User: A lysine near the C-terminus of the bacterial toxin YafO faces acidic side chains on a nanobody designed against it.

Target: MIRVFTSKLLVEALTPEERQALIADFKQYKAGILPAAFGKDVPYDHAFNLDVIKQEQVRHIHLAESSVGFPVLLTQMKRTSDTHLAYCRGFRNDNCYLLMAILQPNAHQLARSNQVMYQLGVMAQLFRQKF

Starting nanobody: QVQLVETGGGLVQAGGSLRLSCAASGNLDAIAKMGWYRQAPGKQRELVAAITSGGQTGYADSVQGRFTISRDNAKNAVYLQMNSLTPEDTAVYFCNADVGDDDGYFFYESYWGQGTQVTVSS

Predicted structure:
């Protein structure tokens, strides 16, 4: 059974309905059904990324920027956007996930901020110490 | 983990009242917020009312003044008193809890009851 946690930052950034919809989409995604809102899913593994981001295996999913989602015929890897959901998987419990933040607008630029990425790395580290 | 059990749903005539109850069990120390959502056929699940562990309440505009959420910390339960019901209130009502981590409120996990049907006849 997939267990999804949300960071305090994410809880504060979303309405209750938005947060619950995101959680439901993420559970469906990890159960093997690609939601219309979800696109490309890749790690932060560039040379400029902080060691903690790489060590804690922080990933991001591109989110659709329209209410109808990505085009149905577009393959997941081609579904790109500048709105990214940062998340990580548990260390000891591989059925546990933490949704950390939605980087927007200009998610690519935000991911170059050491302050932003350090916060994500620390969140992932804390989560992965418990899970 | 937390388990939530709803009771009190049923059939009621327009203008009537119903009281929903939600009992929580399991690891209750870190429940930060409890509340009620509802889902009518063909519609998205929507927030109805919420109450924080500190006692702060919030309501959807459509129910403000008609519904009252309250809690009993000794019984680890929340209640939704629903007055002046209309057919538009017909839905499955779900209890929800946000449970934070014990050490610093860094992470939250959301838990749901199975839902209870409320049907308001005209």
């Amino acid at each position: 059974m997939i267990r999804v946690f949300t960071s305090k930052l994410l809880v504060e950034a979303l309405t209750p309905e938005e947060r619950q919809a995101l959680i439901a989409d993420f559970k469906q995604y990890k159960a093997g059904i690609l939601p219309a809102a979800f696109g490309k899913d890749v790690p932060y593994d560039h040379a400029f990324n902080l060691d903690v981001i790489k060590q804690e295996q922080v990933r991001h999913i591109h989110l659709a920027e329209s209410s109808v989602g990505f085009p149905v015929l577009l393959t997941q890897m081609k579904r790109t956007s500048d709105t990214h959901l940062a998340y990580c998987r548990g260390f000891r419990n591989d059925n546990c996930y933490l949704l950390m933040a939605i980087l927007q607008p200009n998610a690519h630029q935000l991911a170059r901020s050491n302050q932003v990425m350090y916060q994500l790395g620390v969140m992932a580290q804390l989560f992965r110490q418990k899970f | 983990q937390v388990q939530l059990v709803e009771t009190g749903g049923g059939l009621v005539q327009a203008g009537g009242s119903l009281r929903l109850s939600c009992a929580a069990s399991g690891n209750l120390d870190a429940i930060a917020k409890m509340g009620w959502y509802r889902q009518a056929p063909g519609k998205q699940r929507e927030l109805v009312a919420a109450i924080t562990s500190g006692g702060q309440t919030g309501y959807a505009d459509s129910v403000q003044g008609r519904f009252t959420i309250s809690r009993d910390n000794a019984k680890n339960a929340v209640y939704l008193q629903m007055n002046s019901l209309t057919p538009e209130d017909t839905a499955v009502y779900f209890c929800n809890a946000d449970v934070g981590d014990d050490d610093g409120y860094f992470f939250y996990e959301s838990y749901w009851g199975q839902g209870t049907q409320v049907t308001v006849s005209s």

How do they meet?

Expert: Every structure and binding effect here is a computed prediction, not a measurement. Numbering runs sequentially along each chain. That lysine, target K130, forms salt bridges with D101 and D103 in the binder's CDR3. In the same loop, F107 rests against target F5, L98, L126 and F127, while Y108 pairs its backbone with target T6. The binder's framework meets target P16, E17 and Q20.

User: With that as the incumbent, is the interaction likely to be reinforced by D101→A and F106→P?

Expert: No, likely undermined. Binder A101 trades the salt bridge to target K130 for contact with F5. Binder P106 keeps the backbone hydrogen bond to target K8, but Y108 loses touch with target V11. Neither change can be blamed individually, and both are dropped.

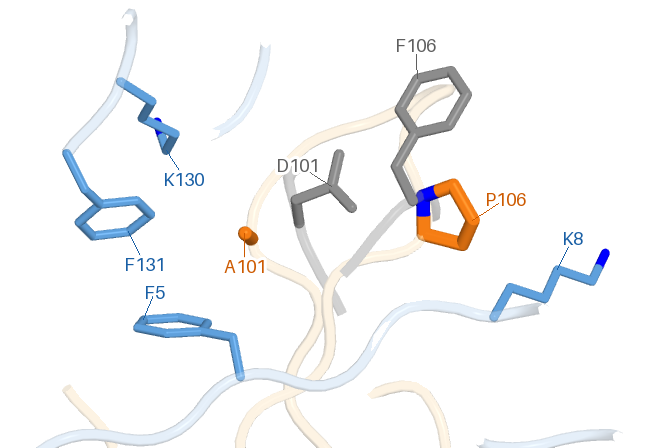
F106→P and D101→A, with old side chains gray, new ones orange, and target F5, K8, K130 and F131 blue. Throughout, dashed lines are the polar contacts of just the one model drawn; the text counts only contacts that most of the models share.

User: Which binds more tightly, the incumbent or a variant with N96→K, F107→R and Y108→R?

Expert: The incumbent, by a large predicted margin. The variant has no reliable placement on the target. These CDR3 changes put positive charges where aromatic rings cover largely nonpolar surface, a plausible cause.

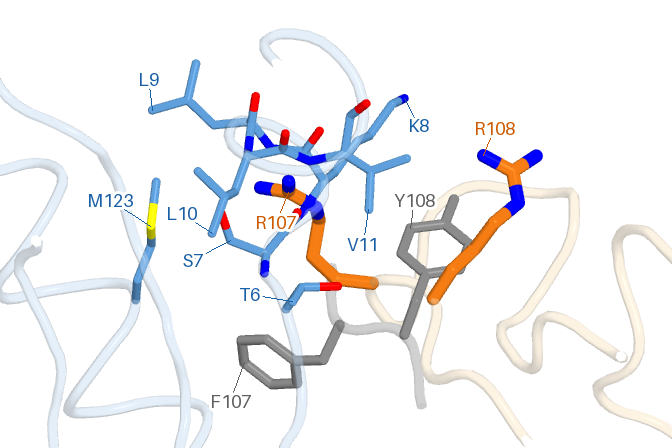
F107→R and Y108→R, overlaid on the earlier pose, near target T6, K8, V11 and M123.

User: Do D98→E, Y105→L and F106→P make a stronger binder or a weaker one?

Expert: Neither; predicted binding is equivalent, so the incumbent stays. Binder E98 keeps the salt bridge to target R19 and adds a hydrogen bond to Q20. Binder L105 meets target K130, while F107 loses target F5. Gains and losses may cancel.

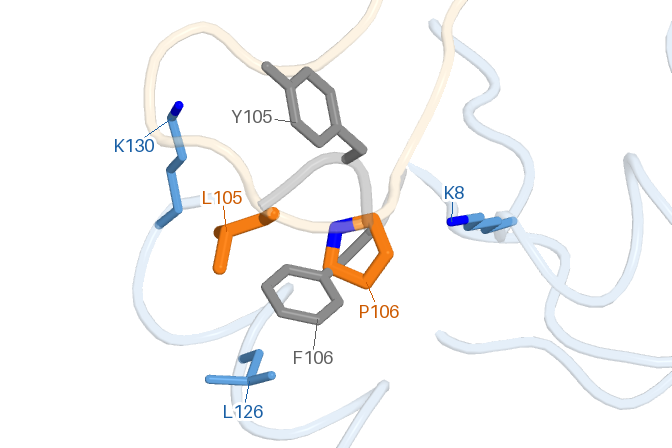
F106→P and Y105→L beside target K8, L126 and K130.

User: Is binding diminished with K33→T, D98→E and D103→P?

Expert: No, it is predicted to be enhanced, and all three carry forward. In CDR1, T33 removes a positive charge near target R19 and rests against P16. The binder's longer E98 lies along target R19, keeping the salt bridge and hydrogen bonding to Q20. Binder P103 gives up its bridge to target K130. Relief of repulsion may help, though this step isolates no change.

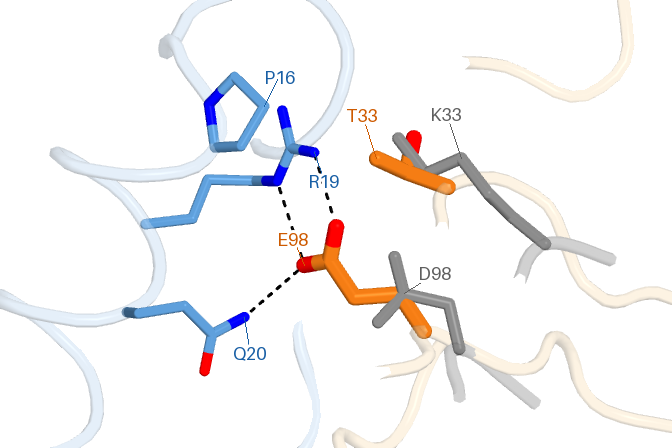
D98→E and K33→T beside target P16, R19 and Q20.

User: Does Y105→L render the binder less effective?

Expert: No, it is modelled as equally effective, and is not adopted. The tyrosine only grazes target K8 and the leucine finds no lasting contact, so little seems at stake.

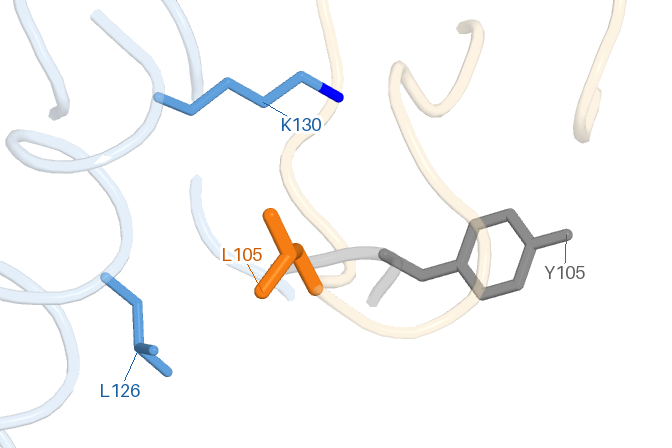
Y105→L near target L126 and K130, with the old binder overlaid on the new pose.

User: Would Y105→H, F107→V and Y108→F be worth keeping?

Expert: No, predicted binding declines sharply. No dependable pose emerges, so the new contacts are unknown. Valine may be too small for the hydrophobic patch beneath binder F107, but the other changes could contribute.

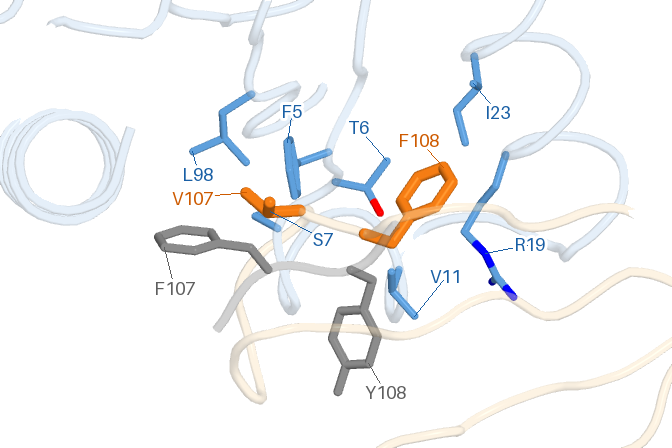
Y108→F and F107→V, overlaid on the earlier pose, near target F5, T6, V11 and L98.

User: Are F106→P and S110→T likely to reinforce the interaction?

Expert: Yes, likely reinforced, and both join the incumbent. In CDR3, T110 retains the hydrogen bond to target Q20 and, with its extra methyl group, also presses against it. Binder P106 loses the backbone bond to target K8, while Y105 gains contact with target L126 and a backbone hydrogen bond with K130. Framework Y37 lets go of target P16 and Q20. Proline may stiffen the loop, but the credit cannot be divided.

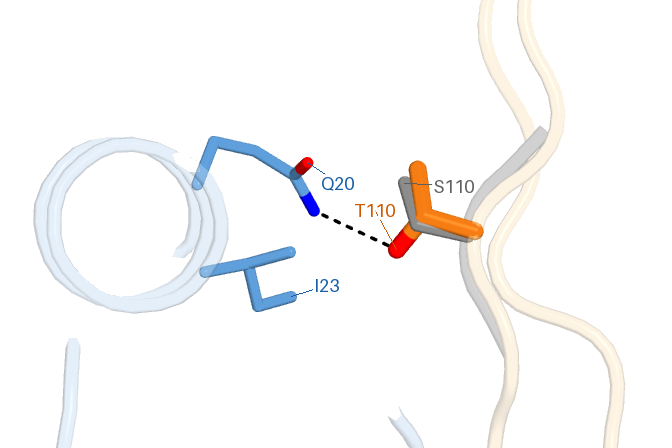
S110→T beside target Q20 and I23.

User: Compare a D102→E, Y105→W and F107→V variant with the incumbent: which binds more tightly?

Expert: The incumbent is expected to, by far. Binder E102 preserves the salt bridge that D102 now makes with target K130. Binder W105 still touches target L126 but loses the hydrogen bond to K130, and V107 no longer reaches either target residue. An underfilled hydrophobic patch is a reasonable suspect.

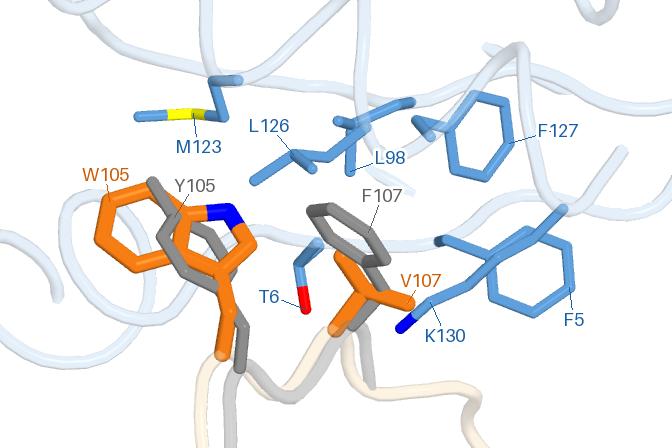
F107→V and Y105→W among target F5, L98, L126, F127 and K130.

User: Which better describes the Y108→N variant, stronger or weaker?

Expert: A much weaker binder, by prediction, so tyrosine stays. Asparagine keeps the backbone bond to target T6 but loses the ring's contacts with K8 and V11. Binder Y105 also disengages from target L126 and K130. This lone change suggests that backbone pairing needs side-chain packing beside it.

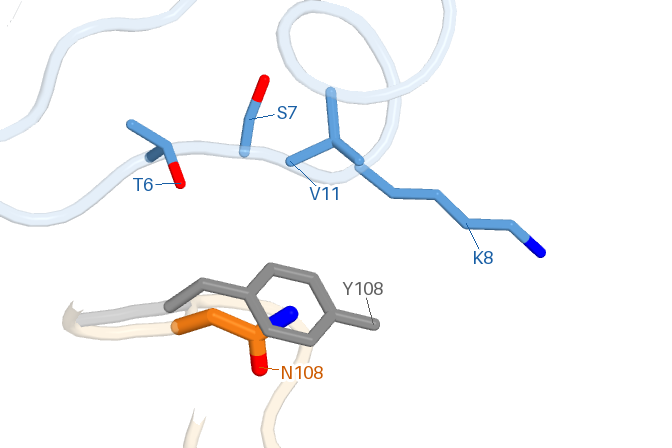
Y108→N beside target T6, S7, K8 and V11.

User: Is binding diminished by D101→V?

Expert: No, computed binding is about the same, and the incumbent stands. Valine replaces the salt bridge to target K130 with nonpolar contact against F5, K130 and F131, while binder F107 loses target F5 and K130. The exchange appears even.

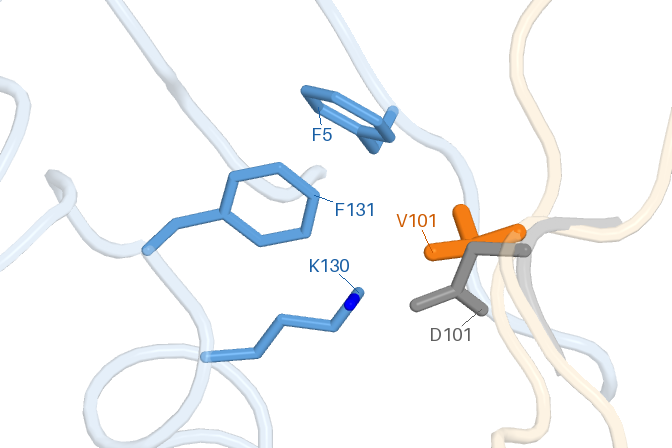
D101→V beside target F5, K130 and F131.

User: Does G58→Y make the binder less effective?

Expert: No, more effective in the predictions, and it is kept. This CDR2 glycine has no lasting contact, whereas tyrosine lies against target T15 and P16. Framework Y37 also regains target Q20. Aromatic rings stack well on proline, which probably explains the gain.

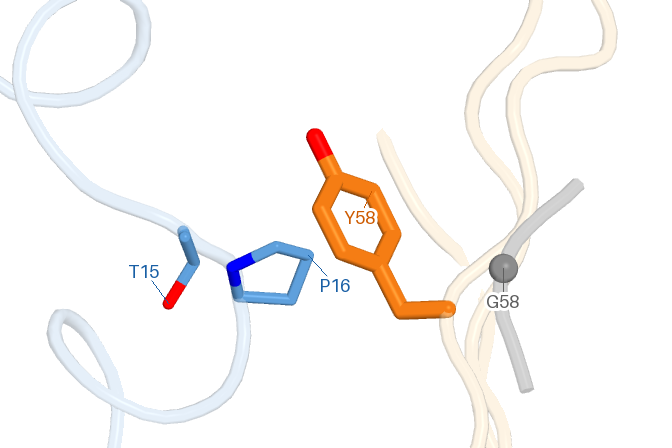
G58→Y beside target T15 and P16.

User: If P106→S and F107→E were adopted, would they be worth keeping?

Expert: No, expected binding falls steeply, and the variant cannot be placed with confidence. Binder F107 by now touches target F5, L98, M123, L126, F127 and K130. Burying a carboxylate in that mostly oily patch is presumably costly, although the serine's share is unknown.

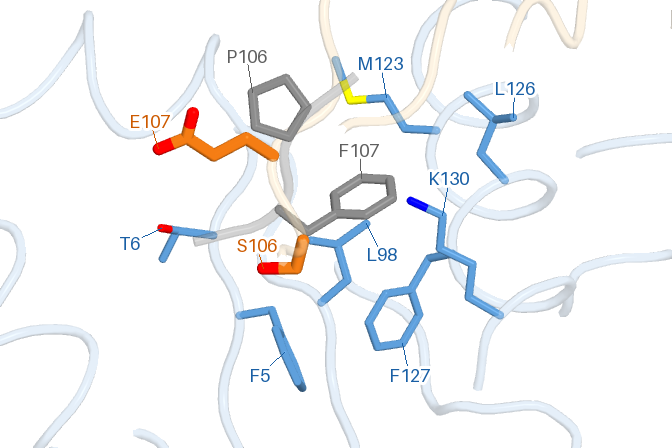
F107→E and P106→S with target F5, L98, M123, L126 and F127.

User: Is the interaction likely to be reinforced by Y58→N, D101→V and T110→N?

Expert: No, likely undermined, so none is kept. Binder N58 only brushes target T15 and P16, and N110 hydrogen bonds to target Q20 without nestling against it. Binder T33 and E98 also lose contacts. Binder V101 again meets target F5, K130 and F131; since it is neutral alone, suspicion falls on the asparagines.

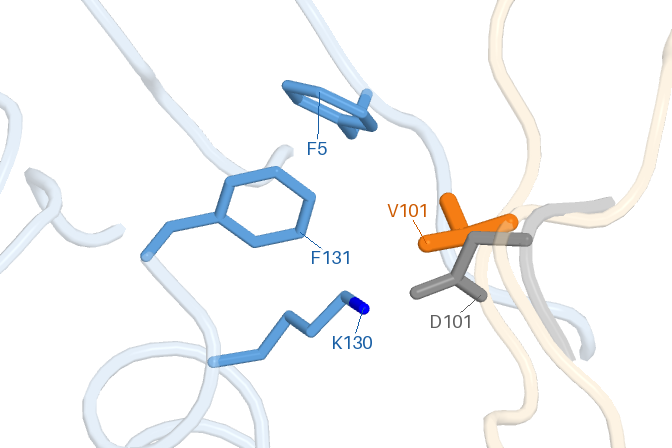
D101→V with target F5, K130 and F131.

User: Which binds more tightly, the incumbent or a variant carrying N96→Q, D102→N and Y108→G?

Expert: The incumbent, by a wide computed margin. Binder position 96 skims target Q20 either way, and N102 forfeits the bridge to target K130. Binder G108 keeps the backbone bond to target T6 but has no side chain to cover K8 and V11. That echoes the Y108→N step and may explain much of the loss.

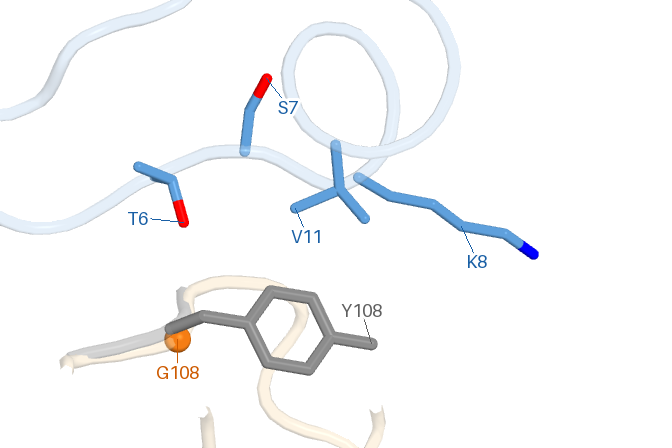
Y108→G beside target T6, S7, K8 and V11.

User: Do Y58→N and D101→A give a stronger binder or a weaker one?

Expert: A weaker one, as modelled, and the incumbent holds. Binder N58 largely withdraws from target T15 and P16, A101 offers nothing in place of the bridge to target K130, and Y108 loses target V11. Either change could be responsible.

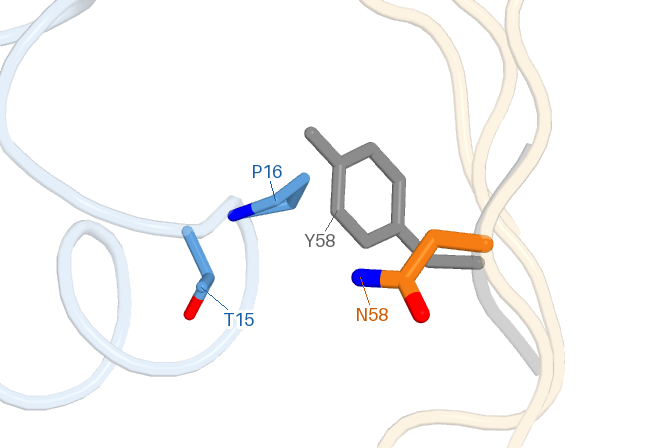
Y58→N beside target T15 and P16.

User: Is binding diminished with D102→E and Y105→S?

Expert: No, it is predicted to be about level, and neither is adopted. Binder E102 maintains the bridge to target K130. Binder S105 loses target L126 and K130, while P106 recovers the backbone bond to target K8. The ring at 105 seems dispensable here.

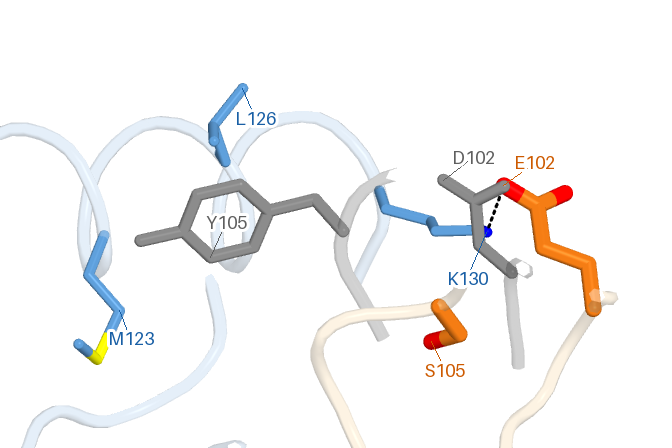
Y105→S and D102→E near target M123, L126 and K130.

User: Which design comes out best overall?

Expert: The one carrying K33→T, G58→Y, D98→E, D103→P, F106→P and S110→T. It is predicted to bind far better than the start, with a confidently modelled interface.

Its sequence: QVQLVETGGGLVQAGGSLRLSCAASGNLDAIATMGWYRQAPGKQRELVAAITSGGQTYYADSVQGRFTISRDNAKNAVYLQMNSLTPEDTAVYFCNAEVGDDPGYPFYETYWGQGTQVTVSS

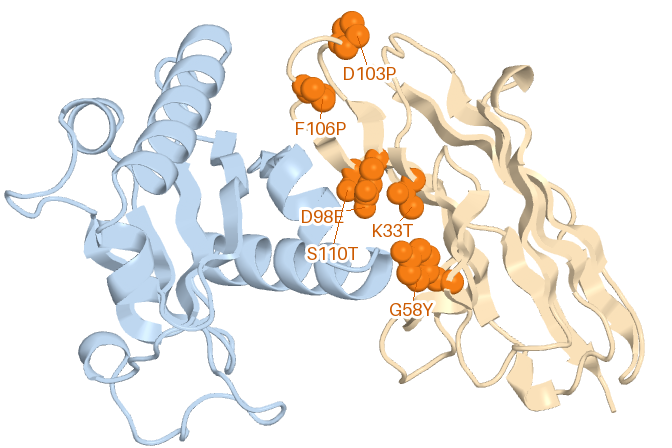
The final complex, with target pale blue, binder pale orange, and side chains differing from the start as orange spheres.

User: What does this target want from a binder?

Expert: The predictions favor aromatic anchors in CDR3: F107 on the hydrophobic patch around target F5, L98 and F127, and Y108 across target K8 and V11, its backbone paired with T6. Every variant replacing either fares far worse, though only Y108 is changed alone. Another ring, binder Y58, helps by covering target T15 and P16.

Around target R19 and Q20, the favored design has a small neutral residue at binder 33, an acid at 98 and threonine at 110, each adopted alongside other changes. Binder E109 pairs with target R3 but is never varied. Near target K130 there is more latitude: acids suit binder 101 and 102, valine also serves at 101, and 105 tolerates smaller residues.

The predictions argue against shrinking or charging the anchors and, more tentatively, against alanine at binder 101 or a positive charge beside target R19.